# Side-chain edits in a nanobody against a KTSC domain-containing protein

The target is a KTSC domain-containing protein from Actinomycetota.

Target sequence: MIDVRMVPVASSNLAEVGYEGGNLYVRFRSGGLYVYSGVPPATHAALMGAASKGSYLHRFVKLFHPCRRVG

Starting nanobody, numbered sequentially rather than by an antibody scheme: QVQLQESGGGLVQAGGSLRLSCAASGSDTPIDLMGWYRQAPGKLRELVAAILIDGRTRYADSVKGRFTISRDNAKNTVYLQMNSLKAEDTAVYYCNALLVIRGPIYDYWGQGTQVTVSS

A model of the two together, with the target as the first chain:
């Protein structure tokens, strides 16, 4: 059970996003829950404001931050 | 609107060094992400190195320890210092810039610069 507030997002690939303590949590519409570590708050804010959150995640988060599945 | 101009490519012996530069013009804001990709004949374009405006970097495994990416935000210029060059580094190197303006991501590419490593 994840204890981070998850916010639904408008995206073809992402369902929900959460952020706590430098950890960016992403639930994909395919069902997986992943965490990206070491993500600055400004990067989380930019993701939430992006026109395509999937593209932003791919180009600005996934490339620079380690990821693990947590659900 | 944004134009990217690469320079610094050329012919170099294996074990040698080159420094690539890429200057971005036509942007009113600092570029959010700048980087280098390369493409050898018959191969897909691949990431070499990328750097965010705040200095976070990513390197391809094949170049770690040999290549260093850096940027000068005031000049909107990215550099790639390539040391200990190998024949497999031979490729056209492309500068890439990503700009986020009020949500949308804008993707720009340079025309490329040839790097040739001879033995």
């Amino acid at each position: 059970m994840i204890d981070v507030r998850m916010v639904p997002v408008a995206s073809s690939n992402l369902a929900e996003v959460g952020y706590e303590g430098g950890n960016l949590y992403v639930r994909f519409r395919s069902g997986g829950l992943y965490v990206y570590s070491g993500v600055p708050p400004a990067t989380h804010a930019a993701l939430m404001g992006a026109a395509s959150k999937g593209s932003y995640l791919h180009r600005f988060v996934k490339l620079f931050h380690p990821c693990r599945r947590v659900g | 609107q944004v134009q990217l101009q690469e320079s610094g490519g050329g012919l170099v012996q294996a074990g040698g060094s080159l420094r690539l530069s890429c200057a971005a013009s036509g942007s009113d804001t600092p570029i959010d992400l700048m980087g280098w990709y390369r493409q050898a004949p018959g191969k897909l374009r691949e990431l070499v190195a990328a750097i965010l405006i705040d200095g976070r970097t990513r390197y391809a495994d094949s170049v770690k320890g040999r290549f260093t990416i850096s940027r000068d935000n005031a000049k909107n210029t990215v550099y790639l210092q390539m040391n200990s060059l190998k024949a497999e580094d031979t490729a056209v190197y492309y500068c890439n810039a990503l700009l986020v303006i009020r949500g949308p991501i804008y993707d720009y590419w340079g025309q490329g610069t040839q790097v040739t490593v001879s033995s």

All structures and changes in binding described here are predictions, and none has been measured.

## 1. Arginine 58 to leucine

The first mutant changes arginine 58 to leucine in CDR2. Binder Arg58 hydrogen-bonds to the backbone of target Leu63 and packs against both that residue and Phe64. Against the parent sequence, here the starting design, the mutant loses heavily on predicted affinity. No reliable bound arrangement emerges. Leucine can offer hydrophobic packing, so what is missing is probably the reach or positive charge of arginine.

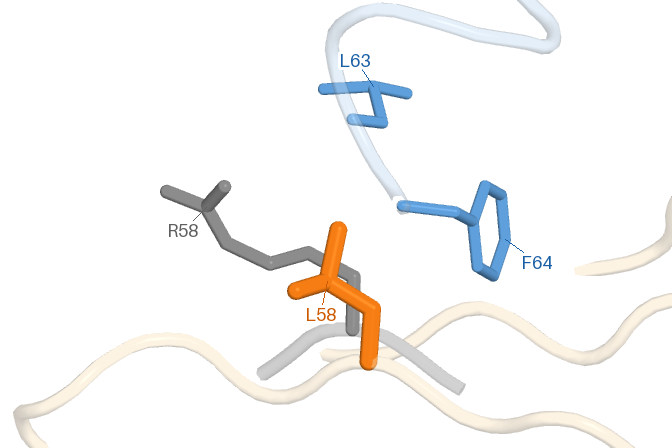
Arginine 58 to leucine beside target Leu63 and Phe64, with the old side chain gray, the new one orange and target residues blue. Throughout, dashed lines are the polar contacts of just the one model drawn; the text follows the consensus of the predictions, so the two can differ.

## 2. Arginine 56 to tryptophan

Binder Arg56, also in CDR2, lies against target Pro40 and hydrogen-bonds to Thr43 and His65. Relative to the parent sequence, tryptophan makes the predicted interaction much weaker. The complex cannot be modelled with confidence. A rigid indole with a single donor is presumably unable to reproduce the polar contacts of a flexible arginine.

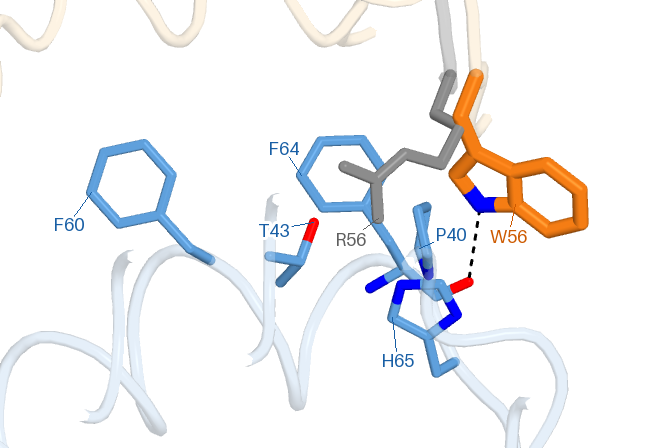
Arginine 56 to tryptophan, with target Pro40, Thr43, Phe60, Phe64 and His65.

## 3. Aspartate 32 to tyrosine

In CDR1, binder Asp32 rests against target Phe60. Changing it to tyrosine is predicted to weaken binding greatly. The mutant has no dependable docked structure. Although two aromatic rings can pair well, there may be too little room here for a second ring, or the aspartate's charge may matter.

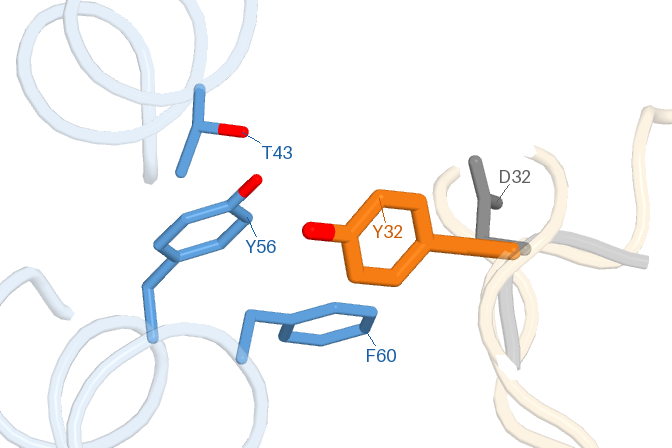
Aspartate 32 to tyrosine, overlaid on the parent's pose, with target Thr43, Tyr56 and Phe60.

## 4. Threonine 57 to isoleucine

Binder Thr57 in CDR2 only grazes target Phe64. With isoleucine in its place, the nanobody plausibly binds better in the model, and this mutant becomes the parent sequence. Ile57 touches Phe64 just as lightly, so the contacts do not explain the gain. Isoleucine keeps threonine's β-branching while being more hydrophobic, which may suit the local backbone.

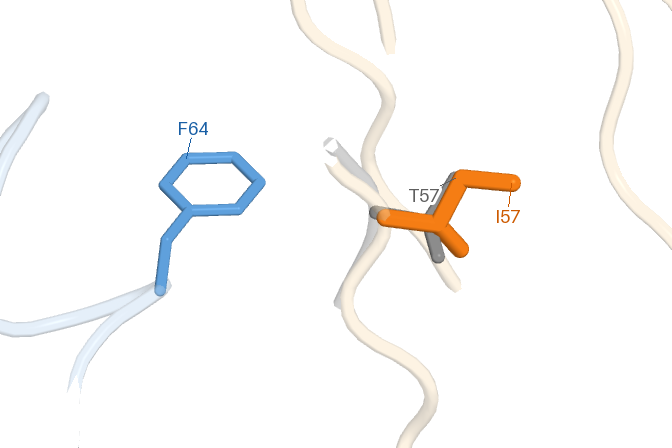
Threonine 57 to isoleucine near target Phe64.

## 5. Aspartate 107 to tyrosine

Binder Asp107 in CDR3 forms a salt bridge with target Arg59. The change to tyrosine seems to hurt predicted binding badly. No trustworthy pose is obtained. The likely cause is that a neutral, bulky ring cannot replace the carboxylate as a partner for the arginine.

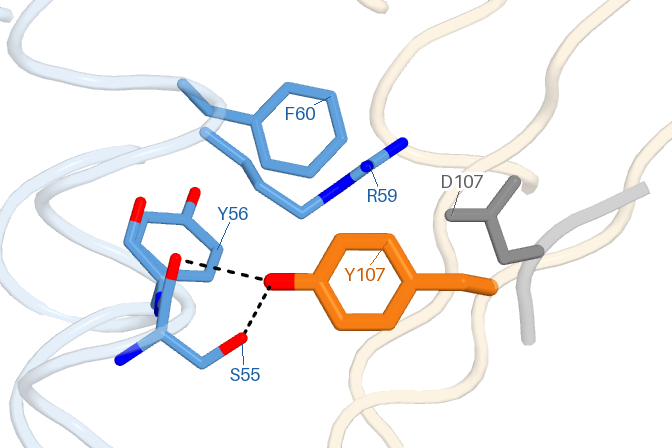
Aspartate 107 to tyrosine, with target Ser55, Tyr56, Arg59 and Phe60.

## 6. Arginine 58 to methionine

This edit returns to binder Arg58, which contacts target Leu63 and Phe64. Against the parent sequence, the methionine mutant loses by a wide margin on computed affinity. As with leucine, the binding geometry is uncertain. Methionine is unbranched and flexible, so those properties alone appear insufficient without a charged end.

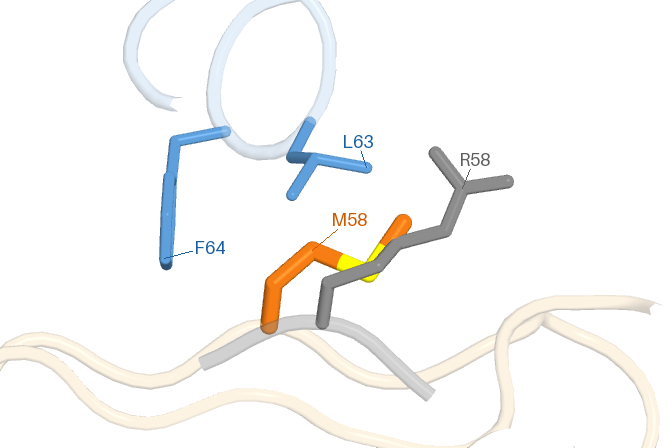
Arginine 58 to methionine beside target Leu63 and Phe64.

## 7. Leucine 52 to alanine

Binder Leu52 in CDR2 packs against target Phe60 and Phe64. Relative to the parent sequence, alanine makes the modelled interaction weaker. Ala52 reaches only Phe64, and binder Leu47 in the framework loses contact with target Leu63. Binder Arg56 gains packing on Phe64 and a hydrogen bond to the Phe60 backbone, but this rearrangement apparently cannot repay the lost hydrophobic bulk.

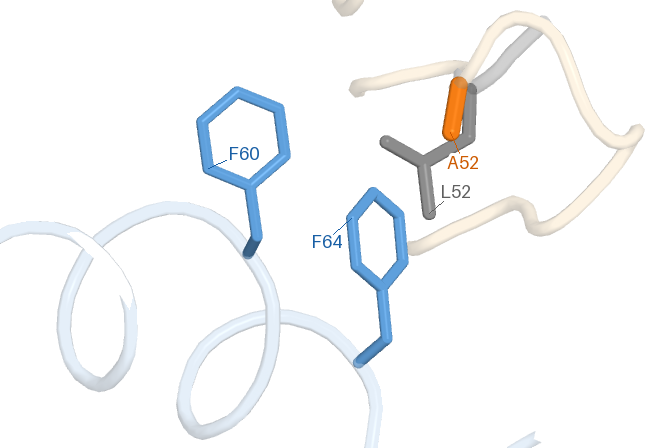
Leucine 52 to alanine, with target Phe60 and Phe64.

## 8. Leucine 33 to asparagine

Binder Leu33 in CDR1 also sits against target Phe60 and Phe64. Asparagine here is predicted to weaken binding sharply. Asn33 retains contact with both rings and adds a hydrogen bond to the backbone of target Arg59. Burying a polar amide against aromatic side chains probably costs more in desolvation than the new bond returns.

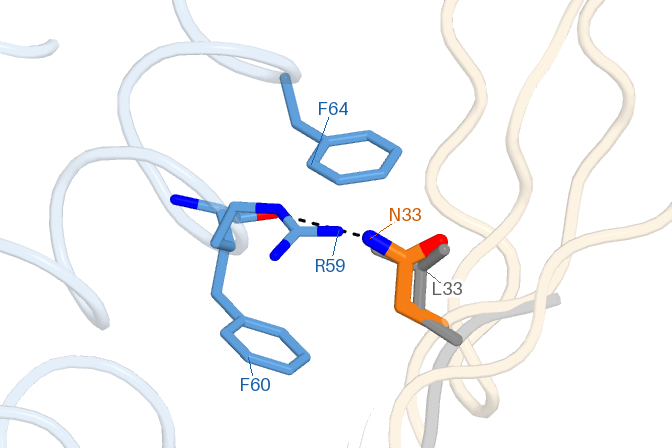
Leucine 33 to asparagine, with target Arg59, Phe60 and Phe64.

## 9. Leucine 52 to tryptophan

This mutant enlarges binder Leu52, which contacts target Phe60 and Phe64. With tryptophan in place, the nanobody is expected to bind far worse. No convincing complex is found, and crowding is a likely reason. Taken with the alanine mutant, this suggests a space suited to a medium-sized hydrophobic side chain.

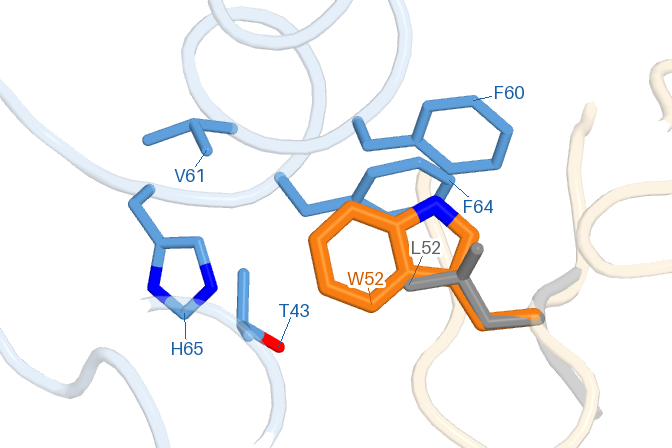
Leucine 52 to tryptophan, overlaid on the parent's pose, with target Thr43, Phe60, Val61, Phe64 and His65.

## 10. Proline 104 to valine

Binder Pro104 in CDR3 packs against Ala51 in a target loop. The change to valine seems to help predicted binding greatly, and the mutant, which retains Ile57, becomes the parent sequence. Val104 only brushes Ala51, so added contact cannot account for the result. Removing the proline ring may let CDR3 adopt a more favorable backbone conformation.

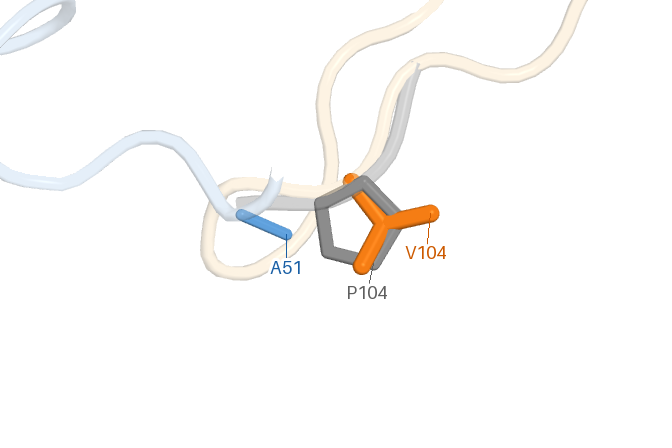
Proline 104 to valine near target Ala51.

## 11. Aspartate 107 to tyrosine with Val104 present

Tyrosine again replaces binder Asp107, the salt-bridge partner of target Arg59, now in a loop containing Val104. Against this parent sequence, the mutant loses heavily on predicted affinity. Its placement on the target is once more unresolved. The same result in both backgrounds supports the inference that Arg59 needs an acidic partner.

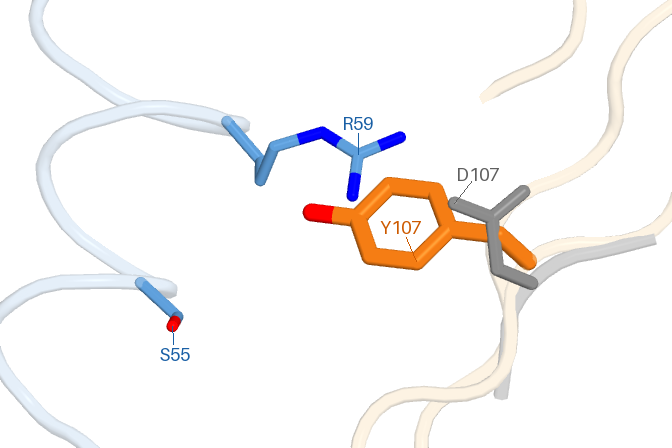
Aspartate 107 to tyrosine, overlaid on the parent's pose, with target Ser55 and Arg59.

## 12. Aspartate 107 to glutamate

This edit lengthens binder Asp107, paired with target Arg59, by one methylene group. Relative to the parent sequence, glutamate makes the predicted interaction stronger, and it is carried forward with Ile57 and Val104. Glu107 preserves the salt bridge. The longer side chain may allow the charges to meet with better geometry.

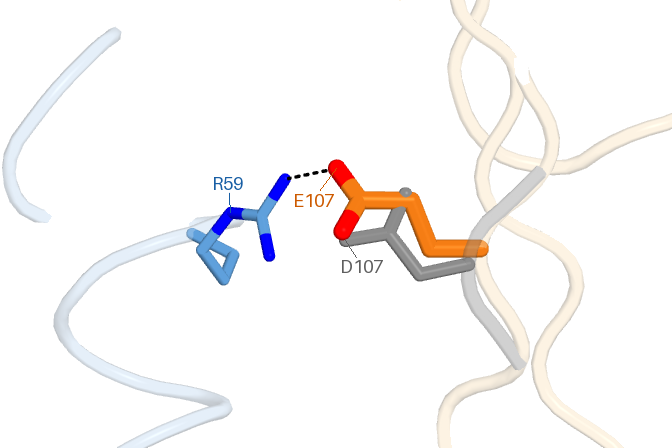
Aspartate 107 to glutamate opposite target Arg59.

## 13. Leucine 98 to glutamate

Binder Leu98 in CDR3 lies against target Arg59 and Phe60. Glutamate at this position is predicted to weaken binding severely. Glu98 forms a salt bridge with Arg59 but gives up the leucine's packing, including that on Phe60. Since binder Glu107 already pairs with this arginine, another acid probably adds little while placing charge beside a hydrophobic surface.

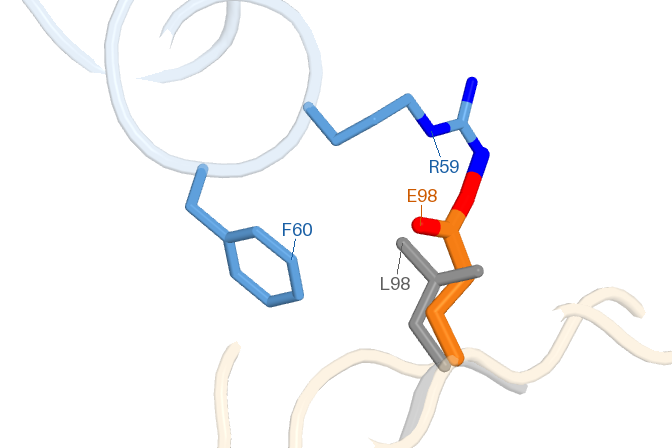
Leucine 98 to glutamate, with target Arg59 and Phe60.

## 14. Arginine 58 to lysine

Lysine now replaces binder Arg58, which packs on target Leu63 and Phe64 and hydrogen-bonds to the Leu63 backbone. In the model, the nanobody plausibly binds about as well as before, and the parent sequence is retained. Lys58 keeps the packing without the hydrogen bond. That particular bond therefore seems dispensable, and the contrast with leucine and methionine points to a long, positively charged side chain as the requirement.

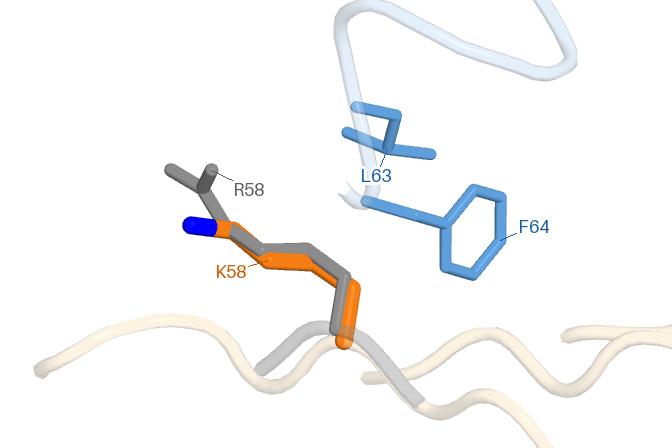
Arginine 58 to lysine beside target Leu63 and Phe64.

## 15. Leucine 99 to threonine

Binder Leu99 in CDR3 makes no persistent contact with the target. The change to threonine seems to do essentially nothing to predicted binding and is not carried forward. Thr99 likewise stays clear of the target, which probably explains why a smaller, more polar residue is tolerated.

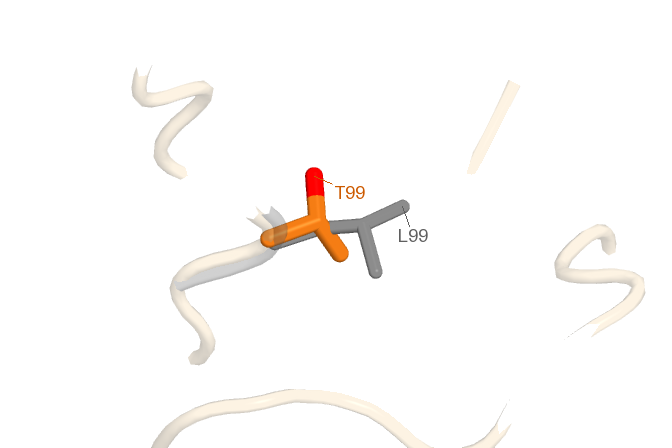
Leucine 99 to threonine, with no target residue near enough to draw.

## 16. Isoleucine 105 to histidine

Binder Ile105 in CDR3 packs against target Ser55, Tyr56 and Phe60. Against the parent sequence, the histidine mutant loses on computed affinity. His105 still touches Ser55 and Phe60 and hydrogen-bonds to Ser55, but it no longer contacts Tyr56, and binder Asp32 loses its packing on Phe60. The flat, polar ring presumably fits this aromatic surface less well than isoleucine does.

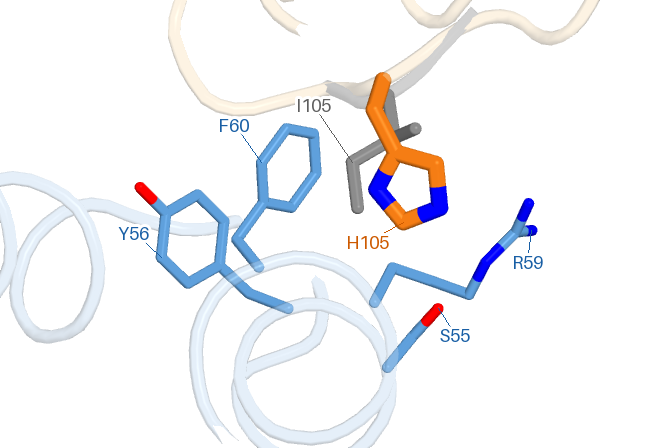
Isoleucine 105 to histidine, with target Ser55, Tyr56, Arg59 and Phe60.

## 17. Glycine 103 to proline

Binder Gly103 in CDR3 makes a backbone-to-backbone hydrogen bond with target Ala51. Relative to the parent sequence, proline makes the predicted interaction much weaker. Pro103 keeps a backbone hydrogen bond to Ala51 and adds packing on target Ala50 and Ala51, so the contacts do not explain the loss. Proline may strain a loop that relies on glycine's conformational freedom.

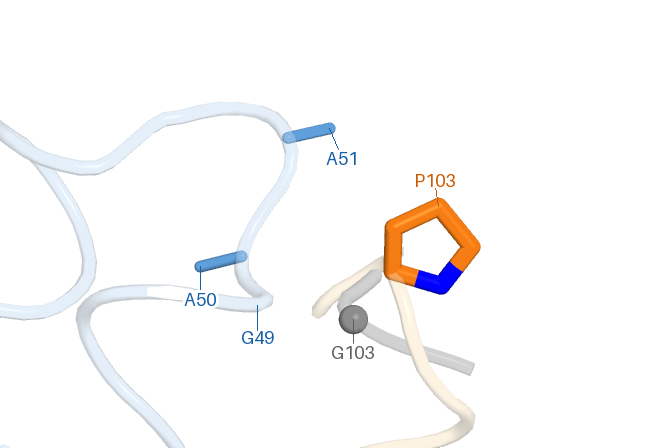
Glycine 103 to proline, with target Gly49, Ala50 and Ala51.

## The resulting design

The best design is the mutant from section 12, combining threonine 57 to isoleucine, proline 104 to valine and aspartate 107 to glutamate. It is predicted to bind far better than the starting nanobody, through a confidently modelled interface whose contacts are largely unchanged.

Final sequence: QVQLQESGGGLVQAGGSLRLSCAASGSDTPIDLMGWYRQAPGKLRELVAAILIDGRIRYADSVKGRFTISRDNAKNTVYLQMNSLKAEDTAVYYCNALLVIRGVIYEYWGQGTQVTVSS

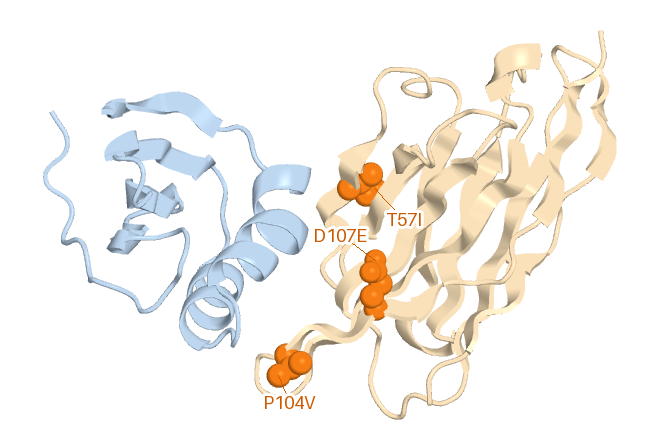
The final complex, with the target pale blue, the binder pale orange and the side chains that differ from the start shown as orange spheres.

## What the target asks of a binder

The predictions favor close hydrophobic packing around target Phe60 and Phe64 and the neighboring helical surface. Leucine at binder positions 33, 52 and 98 and isoleucine at 105 supply it. Framework Leu47, Ala50 of CDR2 and Val100 of CDR3 also contribute contacts, although they are untested by edits.

Around this patch, the models prefer an acid at binder position 107 facing target Arg59, with glutamate ahead of aspartate. They favor arginine at 56 for target Thr43 and His65, and either arginine or lysine at 58 beside target Leu63. Glycine at 103 and valine at 104 suit the stretch that meets target Ala51. Isoleucine is preferred to threonine at 57 despite its slight contact, while position 99 accepts leucine or threonine.

The predictions argue against large aromatics at binder positions 32, 52, 56 and 107, hydrophobic replacements at 58, shrinking Leu52, and proline at 103 or 104. They also disfavor polar substitutions at 33, 98 and 105, where modelled binding falls even when the new residue gains a hydrogen bond or salt bridge.